Side-chain preferences of a minibinder against a bacterial transposase

A helical tyrosine, set among arginines and lysines, is the most distinctive residue of this site on a bacterial transposase. The binder is a helical protein of 91 residues. All structures and outcomes here are computed from modelled interfaces, not measured.

Target sequence, possibly one domain of the protein: MSKYDKMLEINHKQSVEKIQRAKLAIQEMIEEEDKVTVPKLIQKTGLSRGFFYKNPEVRKAVDHALQLQAGMVDKRRKILDMAMDSRILQLEQQVAKLKRENETLRKENETMRKALNKRDLNLIKNF

Starting binder: STLPEIEAEFAYLVKDFARDFYDILEMYEKGEISAEQLLKMLLSLKKDLEKTIREIEAEESSPKLEELKKELEEIKRMTEEKIKEAEEMLS

In silico complex, binder last:
């Protein structure tokens, strides 16, 4: 094995080890339910910012983690939003019902007021 | 590399820098890093921004590359503002 061939083997092994460290750190953060960010990964692994964005395999792992974690947040928010939308609809229906009842009562009150006033006028006229 | 490929690469870098900038701030706001760590991370980001701005300046000029350079410069300006704030907290 030439000196050149041994150098290439060492560089390849080092690259594989860096990729494995990055992937392990990403997996550990997911398992701990910690938000995956590149600044945090740099802090945890000592690998450079460029490594996480320019290495295709590592970039793919980072993007997958970001998508996975964003999807989990979106899913939980979507369920809450659906429950709140249902509550809003129920309240709107209740408000509409109460408005109709209020208008009916207002009209009945006015009708009774007019009837009482007419009766009072008739009493005055006959007296 | 073709000009459209170069433009796409810088567009991705702009998005990456913006995400990293806001992630660093969020880590500080949540108490996950100290003001000293905040300053260290922002200084590192600024160094990388300066390098990337020099790289885009070395490329053939185009309207898209000029726009991306302006975006990088804005992220750098915001980073410098937060560096100043962090330095004041530590003084």
């Amino acid at each position: 094995m030439s000196k050149y061939d041994k150098m290439l083997e060492i560089n390849h092994k080092q690259s594989v080890e860096k990729i494995q460290r990055a992937k392990l750190a990403i997996q550990e953060m997911i398992e701990e339910e910690d938000k995956v960010t590149v600044p945090k990964l740099i802090q945890k692994t000592g690998l450079s910012r460029g490594f996480f964005y320019k290495n295709p395999e590592v970039r793919k792992a980072v993007d997958h983690a970001l998508q996975l974690q964003a999807g989990m947040v979106d899913k939980r928010r979507k369920i809450l939003d659906m429950a709140m939308d249902s509550r809003i609809l129920q309240l709107e229906q209740q408000v509409a019902k109460l408005k109709r009842e209020n208008e009916t009562l207002r009209k009945e009150n006015e009708t009774m007021r007019k009837a009482l006033n007419k009766r009072d006028l008739n009493l005055i006229k006959n007296f | 590399s073709t000009l459209p490929e170069i433009e796409a690469e810088f567009a991705y870098l702009v998005k990456d820098f913006a995400r990293d900038f806001y992630d660093i701030l969020e880590m500080y706001e949540k108490g996950e890093i100290s003001a000293e760590q905040l300053l260290k991370m922002l200084l590192s980001l600024k160094k990388d921004l300066e390098k990337t701005i020099r790289e885009i300046e070395a490329e053939e000029s185009s309207p898209k590359l000029e726009e991306l350079k302006k975006e990088l410069e804005e992220i750098k300006r915001m980073t410098e503002e937060k560096i100043k704030e962090a330095e004041e907290m530590l003084s």

Each variant is compared with the parent sequence, meaning the best design up to that point.

What does R19Y, in binder helix 1, do to the design?

Result: It ranks worse. Binder R19 lies against target L66, close to the like charge of target R59. Tyrosine removes that charge, yet the variant cannot be placed reliably on the target. Perhaps a rigid ring fits less well here than a flexible chain.

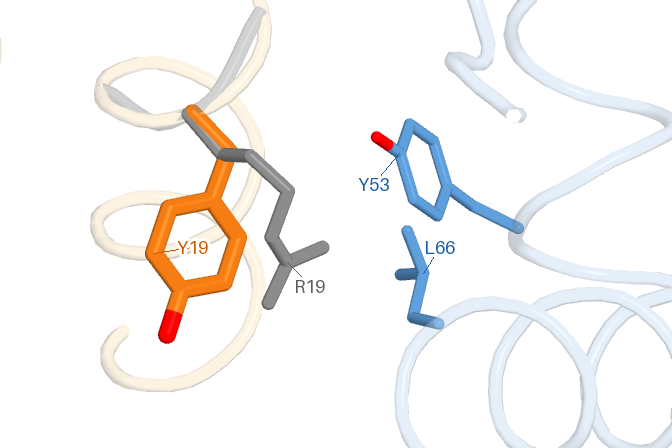
R19Y laid onto the earlier pose, with the old side chain gray, the new one orange, and target Y53 and L66 blue. Dashes in these pictures mark polar contacts in a single prediction; the discussion ignores those that don't recur across predictions.

How does D23Q, one turn along, fare?

Result: The variant is predicted to bind more weakly. Binder D23 forms a salt bridge with target K35 and touches target T37. Neutral glutamine cannot make that bridge, which may be why no dependable pose emerges.

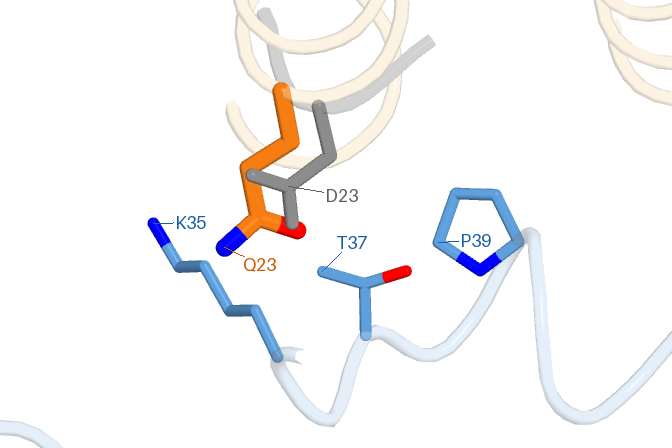
D23Q with target K35, T37 and P39.

What happens with D23H?

Result: This also ranks worse, with an uncertain pose. Histidine is bulkier than aspartate and, like glutamine, offers target K35 no negative charge.

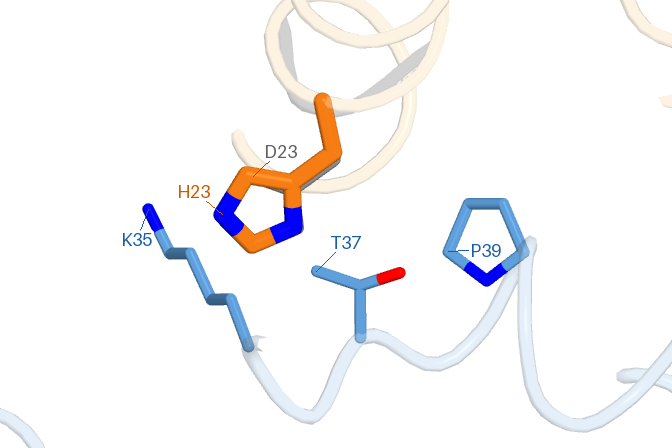
D23H with target K35, T37 and P39.

What follows from M27E, near the end of helix 1?

Result: The ranking is about the same. Methionine rests against target K40, and glutamate keeps that contact while adding a salt bridge as the pose shifts. It also sits near target D34, so repulsion may offset the attraction.

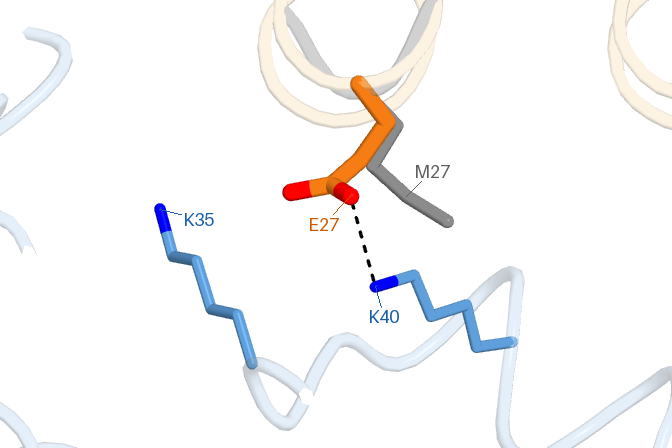
M27E with target K35 and K40, the old binder laid onto the new pose.

How does the design respond to D48L, in helix 2?

Result: It ranks far worse. Binder D48 only grazes target R49, yet with leucine no reliable pose is found. So slight a contact does not explain the size of the loss, though a negative charge near that arginine may matter.

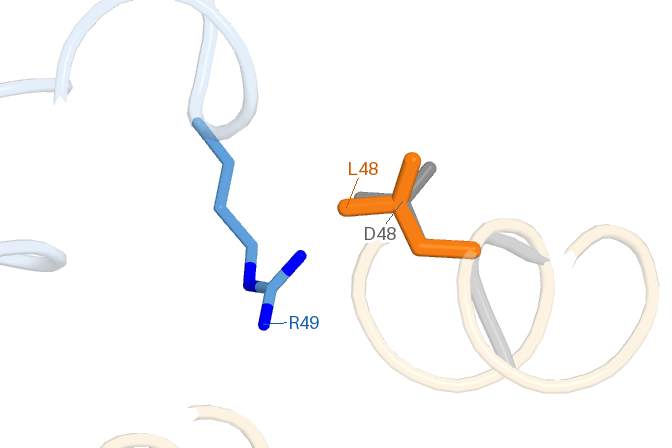
D48L laid onto the earlier pose, with target R49.

What is the effect of L45Y, also in helix 2?

Result: Predicted binding is little changed. Leucine lies against target R49, whereas tyrosine finds no lasting partner. Binder M27 and M41 gain contact with target P39, possibly compensating. The starting design remains the parent sequence.

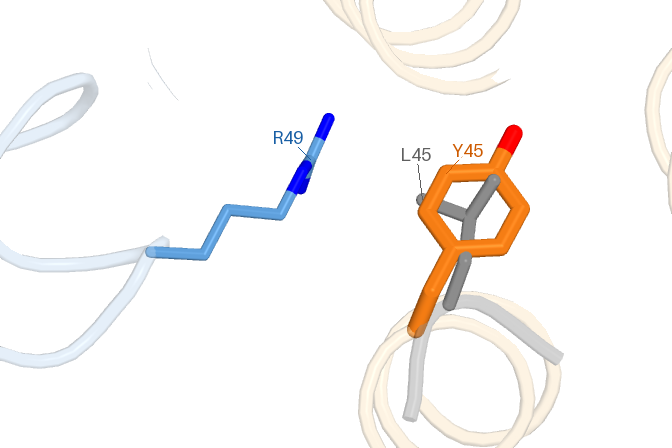
L45Y with target R49.

Where does T52E, farther along helix 2, rank?

Result: It ranks better and becomes the parent sequence. Threonine has no consistent target contact, while the longer, negative glutamate forms a salt bridge with target K54. Binder L13 and F17 also settle against target Y53, and binder D16 gains a backbone hydrogen bond to it, so the benefit may extend beyond the charge pair.

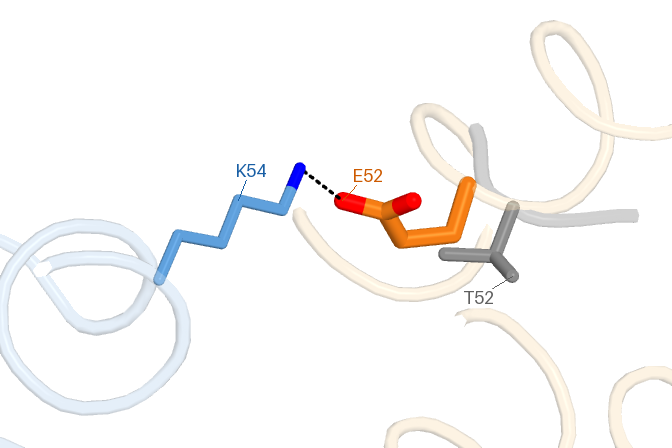
T52E with target K54.

What does D16Q, in the middle of helix 1, change?

Result: The modelled interface improves greatly, and the substitution is carried forward. Glutamine stays against target Y53 but gives up the aspartate's backbone hydrogen bond to it and the salt bridge with target R59. Binder E9 now pairs with that arginine, and binder Y12 lies against both target residues, while binder L13 and F17 leave Y53. The gain plausibly comes from this engagement of the early turns of helix 1.

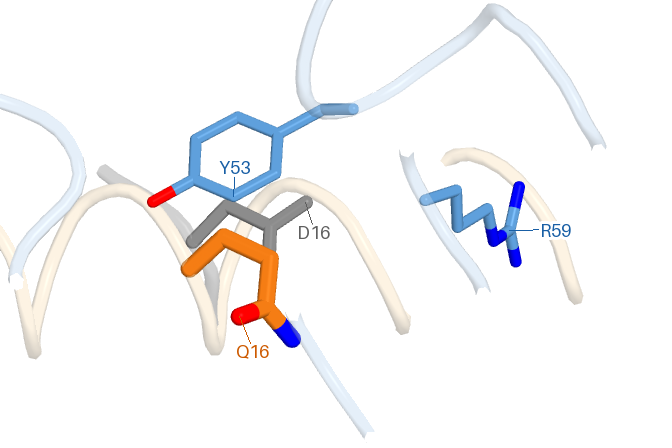
D16Q with target Y53 and R59.

How does E52I, in helix 2, compare?

Result: It ranks about level, so E52 stays. Isoleucine loses the salt bridge and only brushes target K54. That bridge seems dispensable with binder Q16 present, and charge may not be the whole reason glutamate outranks threonine.

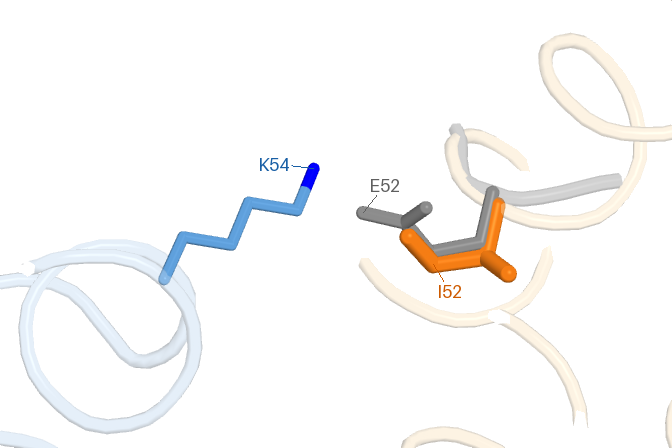
E52I with target K54.

What comes of E9D, early in helix 1?

Result: There is no appreciable change in rank. The shorter aspartate scarcely reaches target R59, and the salt bridge is lost. This suggests that the bridge alone does not account for the gain from D16Q.

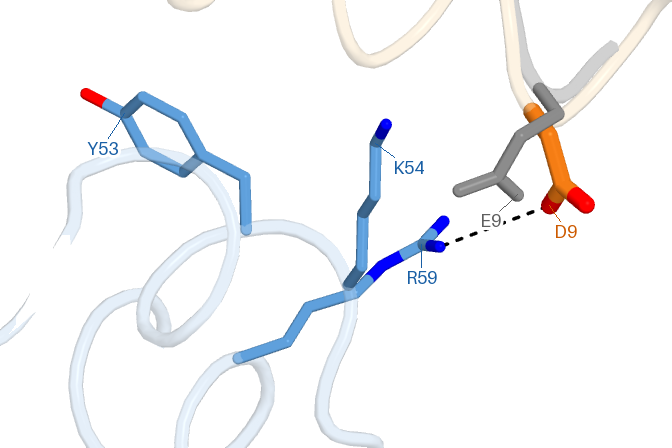
E9D with target Y53, K54 and R59.

How does Y12R, one turn along, affect the design?

Result: The modelled interface deteriorates. Binder Y12 contacts target Y53, R59 and D63, with a hydrogen bond to D63. Arginine keeps only the R59 contact, placing two positive charges together, and binder E9 loses its bridge there. Lost aromatic packing and repulsion probably both contribute.

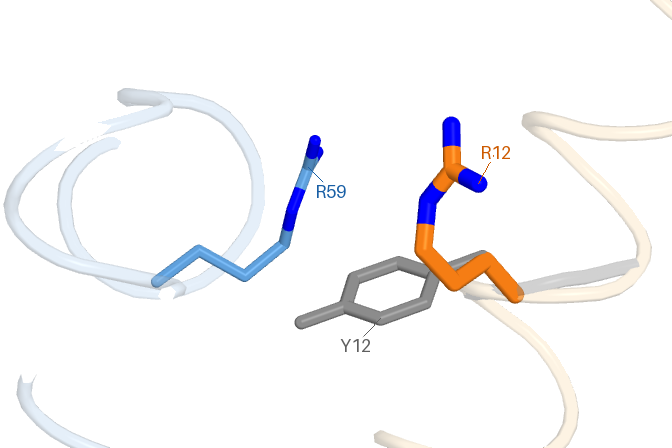
Y12R with target R59, the old binder laid onto the new pose.

What about L72F, in helix 3?

Result: The variant is predicted to bind more tightly and becomes the parent sequence. Neither side chain has a steady contact with the target, so direct contacts do not explain this. Binder L13 returns to target Y53, and the larger ring may act by adjusting how the binder's helices pack.

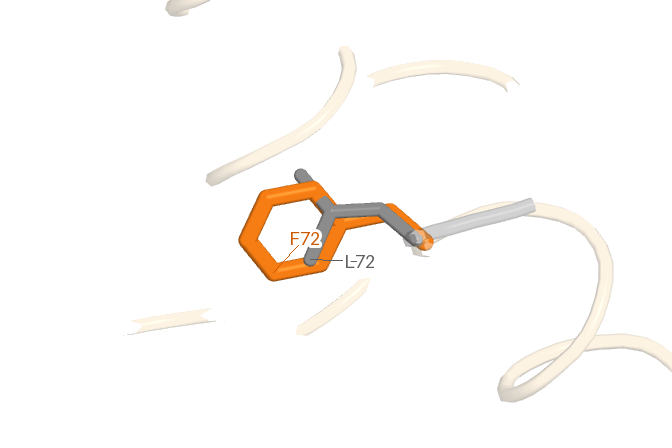
L72F, with no target residue near enough to draw.

What does D23Q do in this parent sequence?

Result: It ranks worse again. This time the pose shows glutamine still touching target T37 but lacking the salt bridge to target K35. A new bridge between binder E32 and target K40 apparently does not make up the difference.

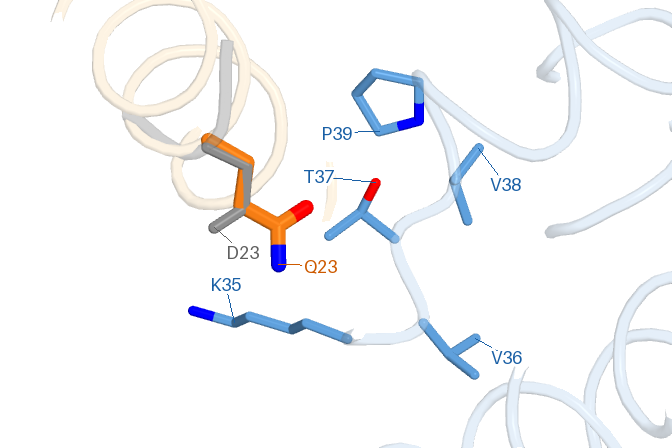
D23Q with target K35, V36, T37, V38 and P39.

How does S44L, in helix 2, fare?

Result: The modelled interface is about as good as before. Serine's hydrogen bond to target R49 gives way to glancing leucine contacts with target I42 and R49. Binder E32 pairs with target K40, which may cover a small loss. S44 is retained.

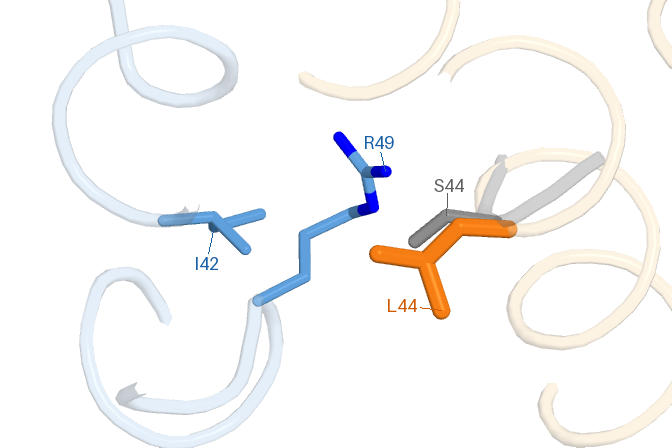
S44L with target I42 and R49.

What happens with E26F, late in helix 1?

Result: The rank hardly moves. Glutamate forms a salt bridge with target K35, while phenylalanine makes no persistent contact. Binder D23 still pairs with that lysine, perhaps making a second acid unnecessary.

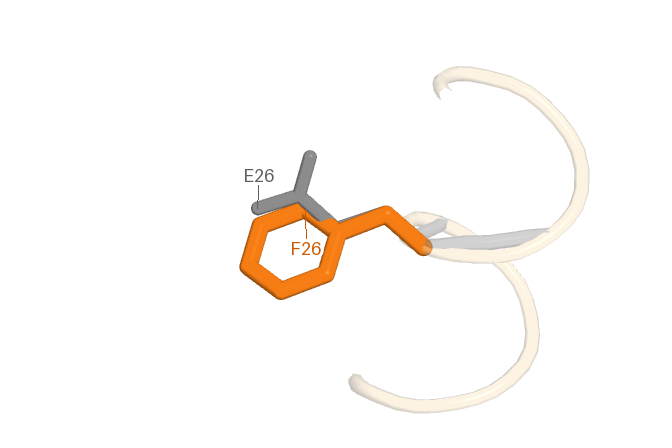
E26F, the old binder laid onto the new pose, with no target residue near enough to draw.

And what is the effect of E26A?

Result: Predicted binding is again about the same, and E26 stays. Alanine also loses the bridge to target K35. With both a large and a small side chain tolerated, this position appears to contribute little.

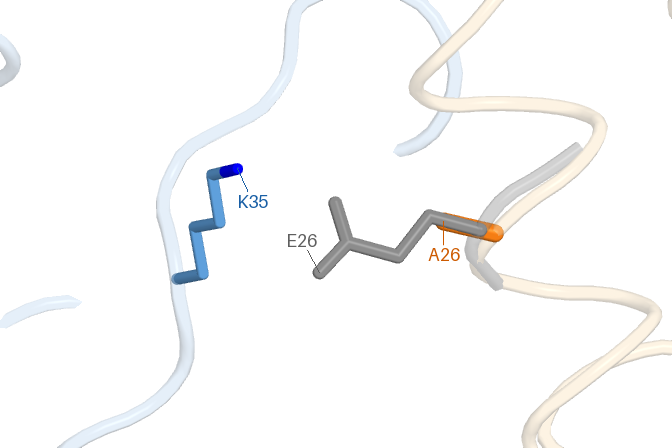
E26A with target K35.

The best design overall carries D16Q+T52E+L72F. It ranks far better than the start, and its interface is predicted with confidence.

Final binder: STLPEIEAEFAYLVKQFARDFYDILEMYEKGEISAEQLLKMLLSLKKDLEKEIREIEAEESSPKLEELKKEFEEIKRMTEEKIKEAEEMLS

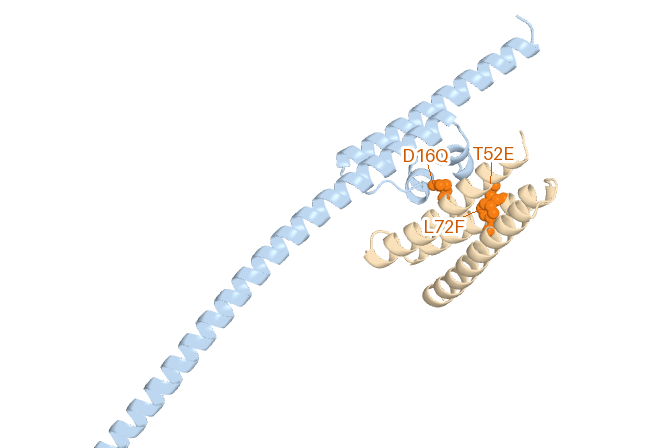
The final complex, with the target pale blue, the binder pale orange and the side chains that differ from the start as orange spheres.

The predictions favor a binder that packs around target Y53 and offers acids to selected basic residues nearby. On binder helix 1, this means tyrosine at 12, glutamine rather than aspartate at 16, and aspartate at 23 facing target K35. Binder D20 links target R49 and Y53 in the model, although no variant tests it. On helix 2, aspartate is strongly preferred to leucine at 48, where it forms a salt bridge with target R49 in the final complex. Glutamate outranks threonine at 52, with isoleucine about equal to glutamate once Q16 is present. Away from the interface, phenylalanine is favored over leucine at 72.

The predictions argue against removing the acid at binder position 23 or 48, placing arginine at 12 beside target R59, or putting tyrosine at 19. Binder positions 9, 26, 27, 44 and 45 tolerate the substitutions tried, so a salt bridge in the model does not by itself mark a residue as essential.